The target is actin-related protein 2/3 complex subunit 5.

Target sequence: PSLSPYRQGSSREPAPGPVEARGDMLRAFHAALRNSPVNTKNQAVKERAQGVVLKVLTNFKSSEIEQAVQSLDRNGVDLLMKYIYKGFEKPTENSSAVLLQWHEKALAVGGLGSIIRVLTARKTV

Starting nanobody, numbered sequentially along the chain: QLQLVESGGGLVQAGGSMRLSCAASRNIARWLVGWHRQAPGKQRELVAKIISLATIYADSVKGRFTISRDNTKNTVYLQMNSLKVEDTAVYYCAAYSASESGPYWGQGTQVTVSS

In silico complex, binder last:
């Protein structure tokens, strides 16, 4: 599995328009979540991963967020929600608006149960 | 367009308690609502926020302050216990939604903690 959420295919010829760009973004999004460092206590590793995830989230257009969330299984939605709540704890300039958009779509898919699981989880991001 | 009105501030002795209210002009049940504060000469800082079932607090107020909401009254509260002189500030309510430009801010309420 990829250890870099920013691995991108850069080819000028394959496909016109935004479909190809969304595919690369979806792959980066899934990779960032799949390799999250939930089993370590190393805070520097966790903070780097948080930064990578937040950067990926901010690169999506608002119209693309629902599709991205719907592409996740339950574990993915729960992990995304963990990153969203961690981002609310230490907001950067204007990150709250982006995180709220993701929160709305993640809640629609995962329900209130996803929030409860984040708040009671032993393994954190 | 959302109006937020803070109330409940005033003068209180160190060690005392005070409850602030943030009344919203319409339904904010699904909004991110937070309390921020700004002491003279300092930058505005987050104190507490609430979204859905979760609450988040600045380290400096954990265990002493509690944020809560009453959605039937469109109101968010900040219960402040064990107040310290360094809690002296203008306290602002802010509300954020996914669908509207924001944040919306209230005009603030002064809290003064005397020793």
């Amino acid at each position: 599995p990829s250890l870099s959420p920013y691995r991108q295919g850069s080819s000028r010829e394959p496909a016109p328009g935004p479909v190809e760009a969304r595919g690369d973004m979806l792959r980066a999004f899934h990779a960032a979540l799949r390799n999250s460092p939930v089993n370590t206590k190393n805070q520097a590793v966790k903070e780097r991963a948080q930064g990578v995830v937040l950067k990926v989230l901010t690169n999506f257009k608002s119209s693309e967020i629902e599709q991205a969330v719907q592409s996740l299984d339950r574990n993915g939605v729960d992990l995304l929600m963990k990153y969203i709540y961690k981002g609310f704890e230490k907001p950067t300039e204007n990150s709250s608006a982006v995180l709220l958009q993701w929160h709305e779509k993640a809640l629609a898919v995962g329900g209130l149960g996803s929030i409860i699981r984040v708040l009671t989880a032993r393994k954190t991001v | 367009q959302l109006q937020l009105v803070e109330s409940g501030g005033g003068l209180v002795q160190a060690g005392g308690s005070m409850r602030l209210s943030c009344a919203a002009s319409r339904n904010i049940a699904r909004w991110l609502v937070g309390w921020h504060r700004q002491a003279p000469g300092k930058q505005r800082e987050l104190v507490a926020k609430i979204i859905s079932l979760a609450t988040i607090y600045a380290d400096s107020v954990k265990g002493r302050f509690t944020i809560s909401r009453d959605n039937t009254k469109n109101t968010v509260y900040l219960q402040m216990n064990s107040l310290k002189v360094e809690d002296t500030a203008v306290y602002y309510c802010a509300a954020y939604s996914a669908s509207e430009s924001g944040p919306y801010w209230g005009q603030g309420t002064q809290v003064t903690v005397s020793s």

All structures and effects on binding here are computed, not measured, and reflect how a structure prediction model judges each interface.

## I51L + L53G + I56P

In the binder's CDR2, I51 rests against target Y85, F88 and H103, L53 against I115 and I116, and I56 against F88 and E89. With all three edited, predicted affinity is lower than for the starting design, which stays the running best. The variant cannot be placed reliably, so its contacts offer no explanation.

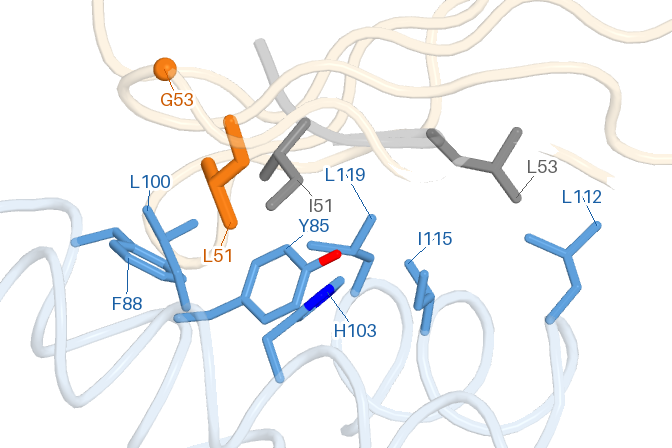
I51L and L53G near target Y85, F88, H103 and I115, with old side chains gray, new ones orange and target residues blue. Here and below, any dashes link polar atoms that lie close in one sampled model; some don't hold up in repeat predictions, and the text doesn't count them.

## L53G

This edit alone removes the leucine that meets target I115 and I116. The modelled interaction gets weaker, and the binding position is uncertain. Glycine may leave the loop too flexible here.

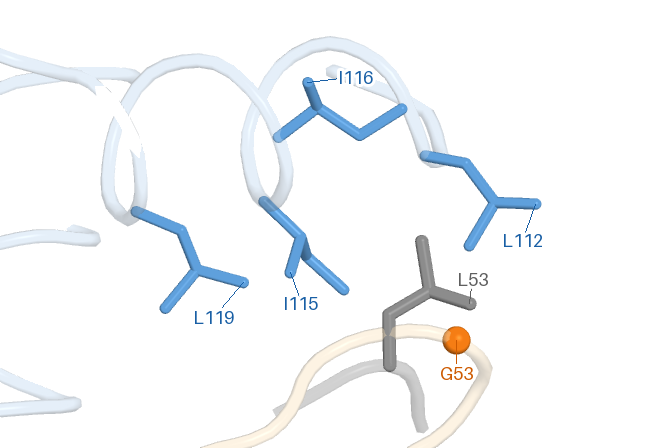
L53G beside target L112, I115, I116 and L119.

## L32F + L53T + Y96V

Binder L32 in CDR1 contacts target F88 and L100, L53 meets I115 and I116, and Y96 in CDR3 lies against S96 and L100. Predicted affinity falls below the running best. No dependable arrangement emerges, and the three edits cannot be separated.

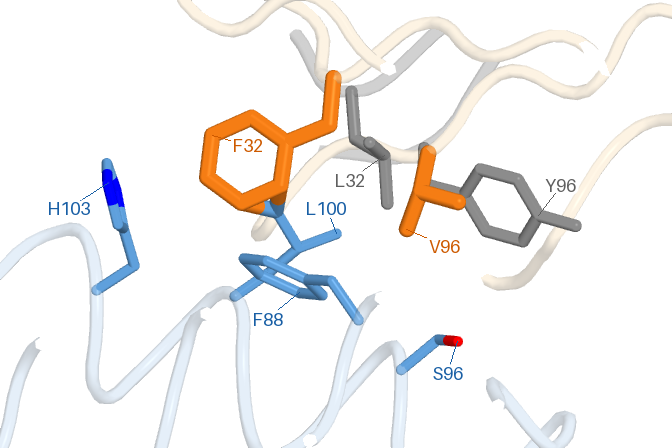
L32F and Y96V near target F88, S96 and L100.

## L32W + I51H + L53M

These edits replace aliphatic side chains touching target F88 and L100 (binder L32), Y85, F88 and H103 (I51), and I115 and I116 (L53). The result is a weaker modelled interaction, with unresolved contacts. A bulky indole and a polar imidazole may both fit poorly around target F88.

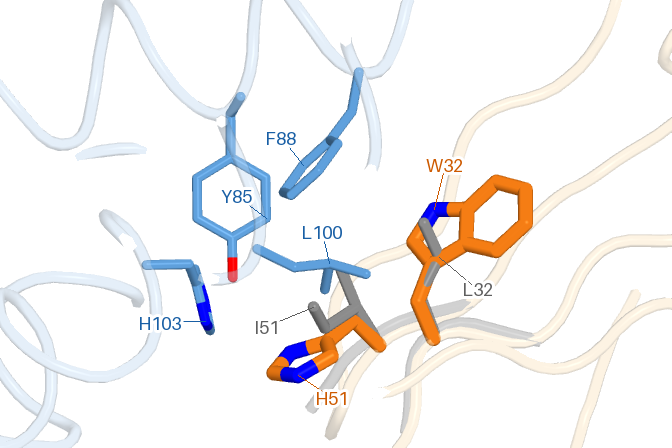
I51H and L32W, overlaid on the earlier design's pose, near target Y85, F88, L100 and H103.

## L32V + I56E + A98I

Binder L32 and I56 share target F88 and also reach L100 and E89, respectively; binder A98 sits against target L100, Q101 and E104. Predicted affinity is lower, and placement is unreliable. Repulsion between the new glutamate and target E89 is one possible cause, crowding at position 98 another.

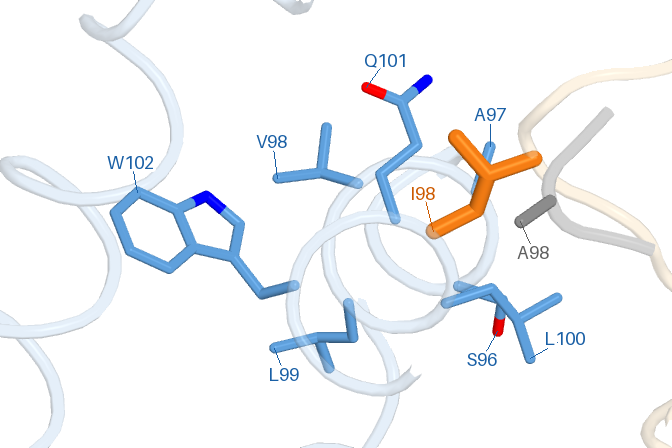
A98I, overlaid on the earlier design's pose, beside target S96 through W102.

## L53F + Y96K

An aromatic ring replaces the leucine at target I115 and I116, while a positive side chain replaces the tyrosine at target S96 and L100. The modelled interaction weakens. Without a trustworthy structure, the loss cannot be traced to either edit.

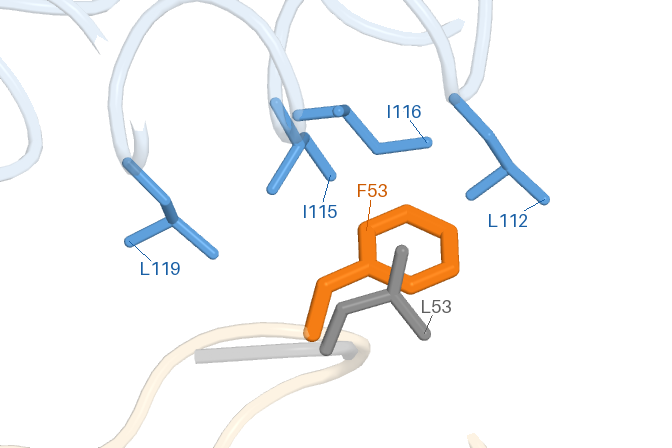
L53F, overlaid on the earlier design's pose, near target L112, I115 and I116.

## L32W + S97R

Binder L32 contacts target F88 and L100, whereas binder S97 only grazes L100. Enlarging both lowers predicted affinity. The new contacts are uncertain, but the space around target L100 may be too tight for these side chains.

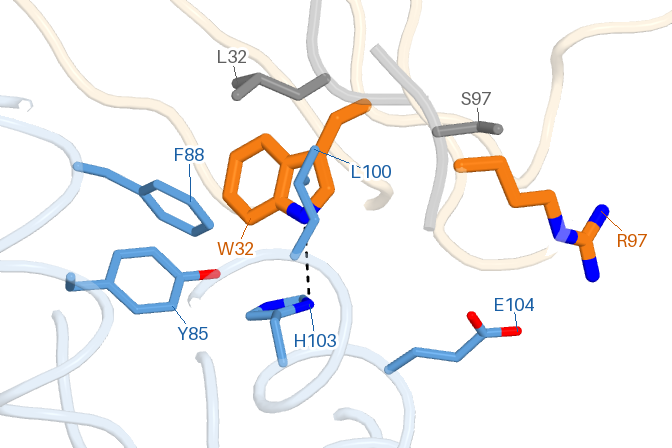
L32W and S97R near target F88, L100 and E104.

## L32Y

Only the leucine against target F88 and L100 changes. The modelled interaction is weaker, with no settled binding position. This isolated edit suggests that a compact aliphatic side chain suits the site better than a large, polar-tipped ring.

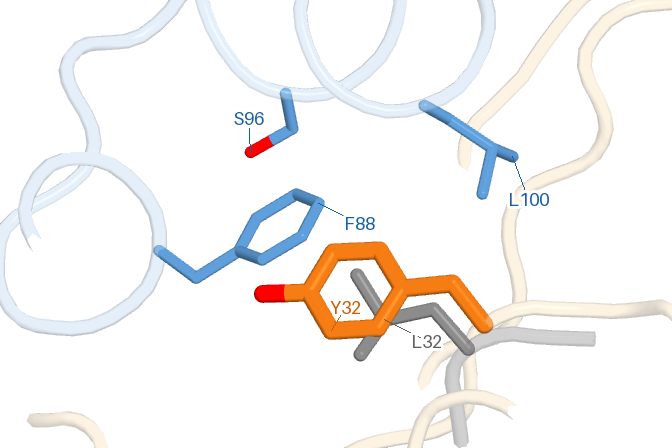
L32Y beside target F88, S96 and L100.

## I51L

The isoleucine touching target Y85, F88 and H103 becomes its isomer. Predicted affinity drops, and the complex is poorly defined. Since size and hydrophobicity hardly change, the position of the side chain's branch probably matters.

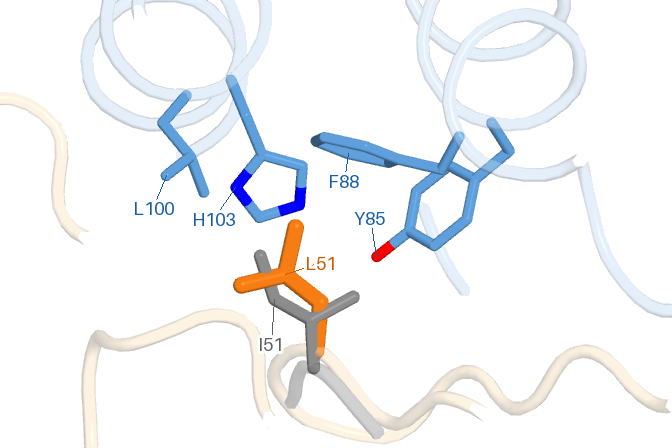
I51L among target Y85, F88, L100 and H103.

## S52V + S101T

Binder S52 lightly brushes target Y85, L112 and I115; binder S101 has no persistent contact. Predicted affinity is higher than for the start, and both edits enter the running best. V52 now sits against target I115, T101 still has no stable partner, and binder Y96 loosens from target L100. Better hydrophobic contact by valine is the likelier reason, though neither edit is tested alone.

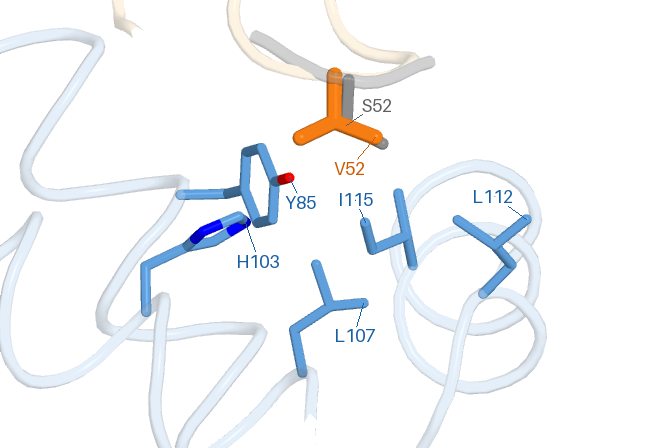
S52V near target Y85, H103, L107 and I115.

## R30S

Binder R30, in CDR1, leans on target L107. Shortening it to serine makes the modelled interaction weaker than in the new running best. S30 makes no lasting contact, suggesting that arginine's long carbon chain provides useful cover for L107 in this design.

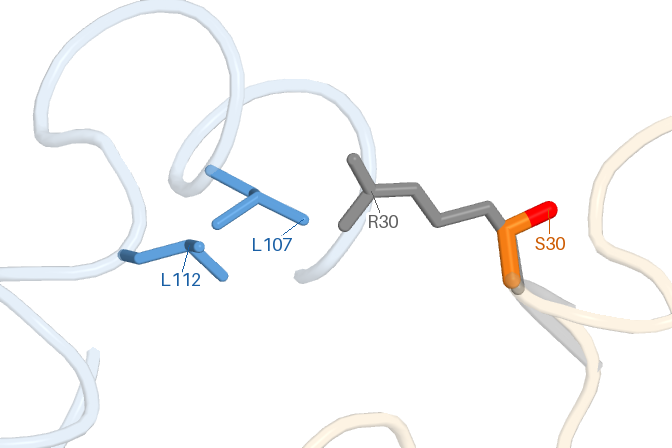
R30S near target L107 and L112.

## R30S + L53Y + Y96S

Binder R30 touches target L107, L53 meets I115 and I116, and Y96 skims L100. Predicted affinity comes out lower. S30 loses its contact, Y53 shifts to target L112, binder S96 still skims L100, and binder A54 gains target L119. R30S is unfavorable alone and may account for the loss, leaving the other edits' effects unclear.

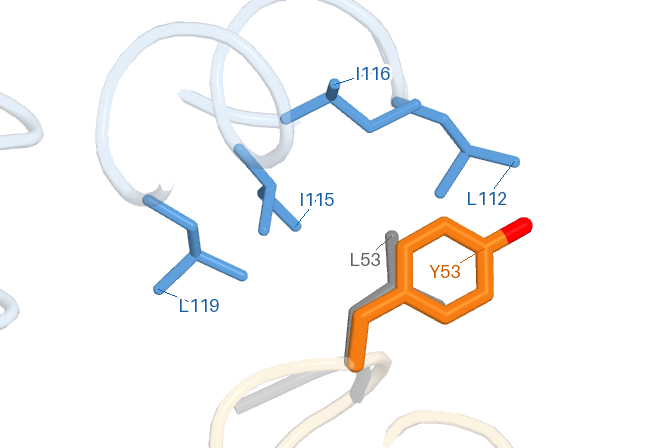
L53Y beside target L112, I115, I116 and L119.

## R30K + A54G + Y96E

Binder R30 lies on target L107 and A54 on Y85, while Y96 is marginally in touch with L100. The modelled interaction gets stronger, and all three edits carry forward.

E96 forms a hydrogen bond to target S96, K30 has no stable contact, and G54 only brushes target Y85, I115 and L119. Nearby, binder I51 gains target L100, V52 gains L107 and I56 gains Y85, while L53 loses I115. The hydrogen bond and a resettled CDR2 may both help, with V52 perhaps taking over from arginine at L107, but no single edit can be credited.

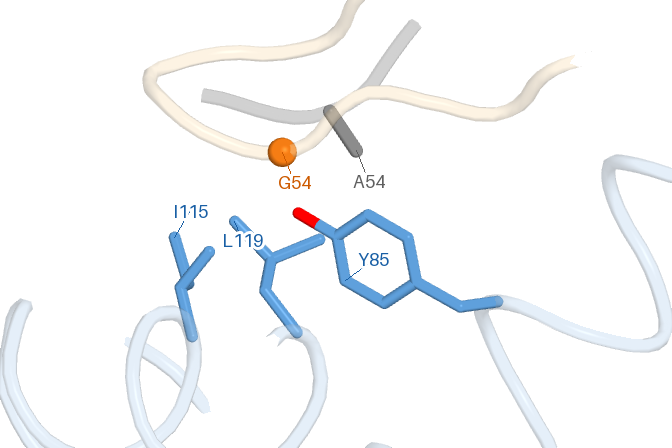
A54G near target Y85, I115 and L119.

## L53M + A98L

Binder L53 now rests on target L112. Binder A98 fits against target L100 and Q101, and its backbone hydrogen-bonds to Q101. Predicted affinity is much lower, and no reliable placement is found. Leucine may be too large where the backbone approaches the target helix so closely, although methionine could also contribute.

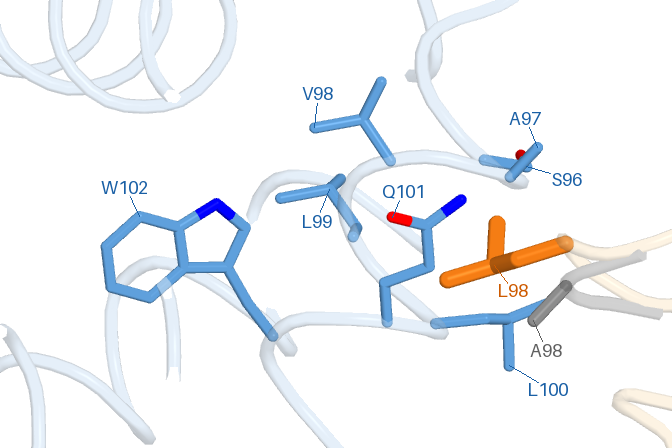
A98L, overlaid on the earlier design's pose, beside target A97, L100 and Q101.

## L53A

The leucine on target L112 is trimmed to a methyl group. Predicted affinity rises, making this variant the running best. A53 only grazes target L112, I115 and L119, so added contact does not explain the gain. Alanine may relieve crowding while restraining the backbone more than glycine, although L53G is tested in a different background.

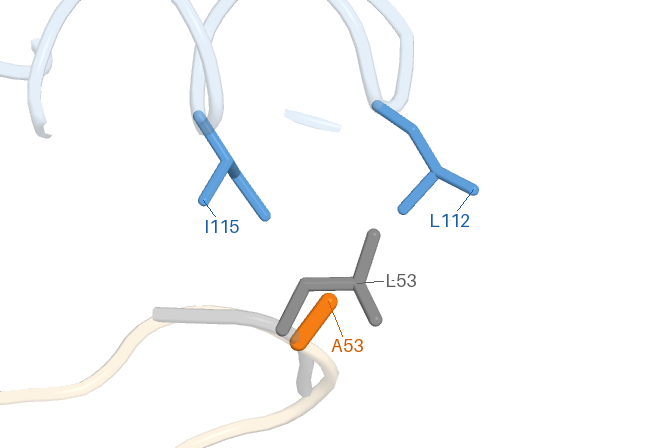
L53A beside target L112 and I115.

## K49M + I56V

Binder K49 donates a hydrogen bond to the backbone of target F88, and I56 contacts Y85, F88 and E89. The modelled interaction becomes far weaker. M49 touches F88 but cannot make that bond, and V56 keeps only E89. Binder I51 also loses target L100, and E96 loses its bond to target S96. Weakening the hold around F88 seems to disturb the wider interface, though either edit could be responsible.

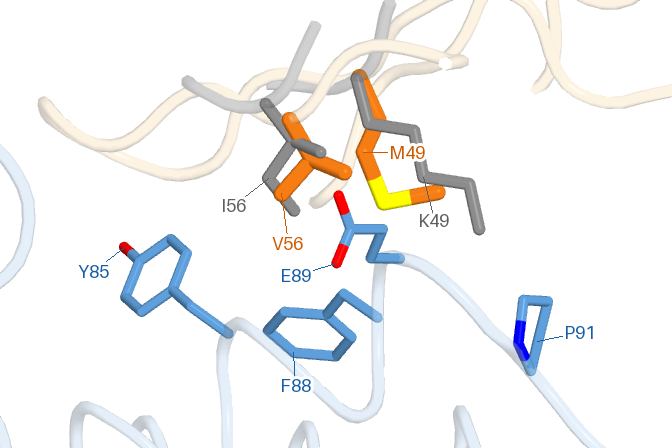
I56V and K49M near target Y85, F88, E89 and P91.

## L32I + G54T + S97G

Binder L32 sits against target F88 and L100. G54 has faint contact with target Y85, I115 and L119, as binder S97 does with target A97 and L100. Predicted affinity falls sharply, and the new contacts cannot be assigned. Altered branching at 32, crowding at 54 or a looser CDR3 could each play a part.

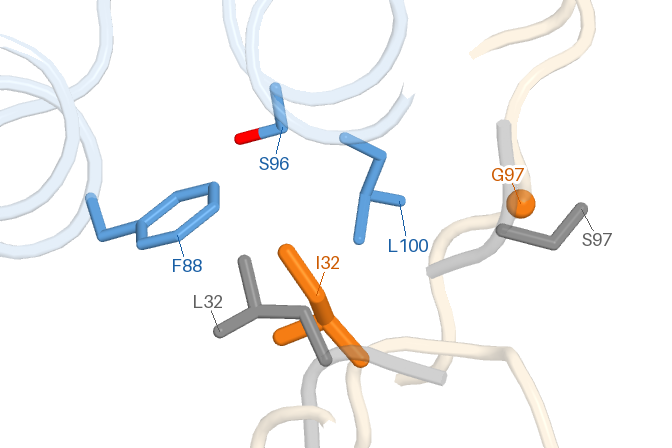
L32I and S97G near target F88, S96 and L100.

## What the predictions favor

The overall best design carries R30K + S52V + L53A + A54G + Y96E + S101T, and its predicted affinity is much higher than that of the start.

Final sequence: QLQLVESGGGLVQAGGSMRLSCAASRNIAKWLVGWHRQAPGKQRELVAKIIVAGTIYADSVKGRFTISRDNTKNTVYLQMNSLKVEDTAVYYCAAESASETGPYWGQGTQVTVSS

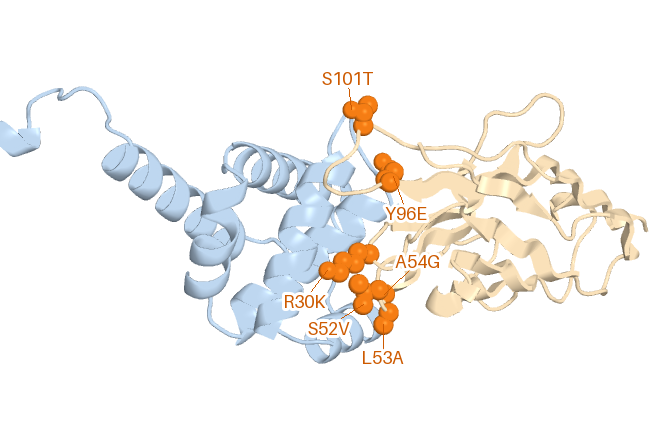
The final complex, with the target pale blue, the binder pale orange and side chains that differ from the start as orange spheres.

The predictions favor medium-sized aliphatic side chains against this largely helical surface. Binder L32, I51 and I56 surround target F88 and between them reach Y85, E89, L100 and H103. Binder V52 extends the patch to target L107 and I115, and framework L46 meets target E89.

Hydrogen bonds accompany this packing. The favored binder has a donor, K49, for the backbone of target F88 and an acceptor, E96, for target S96. The backbones of binder I51 and A98 bond to target Y85 and Q101, respectively.

Small residues are preferred at binder positions 53, 54 and 98, as alanine, glycine and alanine, though only position 53 is tested alone. Single edits argue against tyrosine at 32, leucine at 51, glycine at 53 and serine at 30. Combined edits suggest, less certainly, avoiding other replacements of L32, added bulk at 54 or 98, and the joint loss of K49 and I56.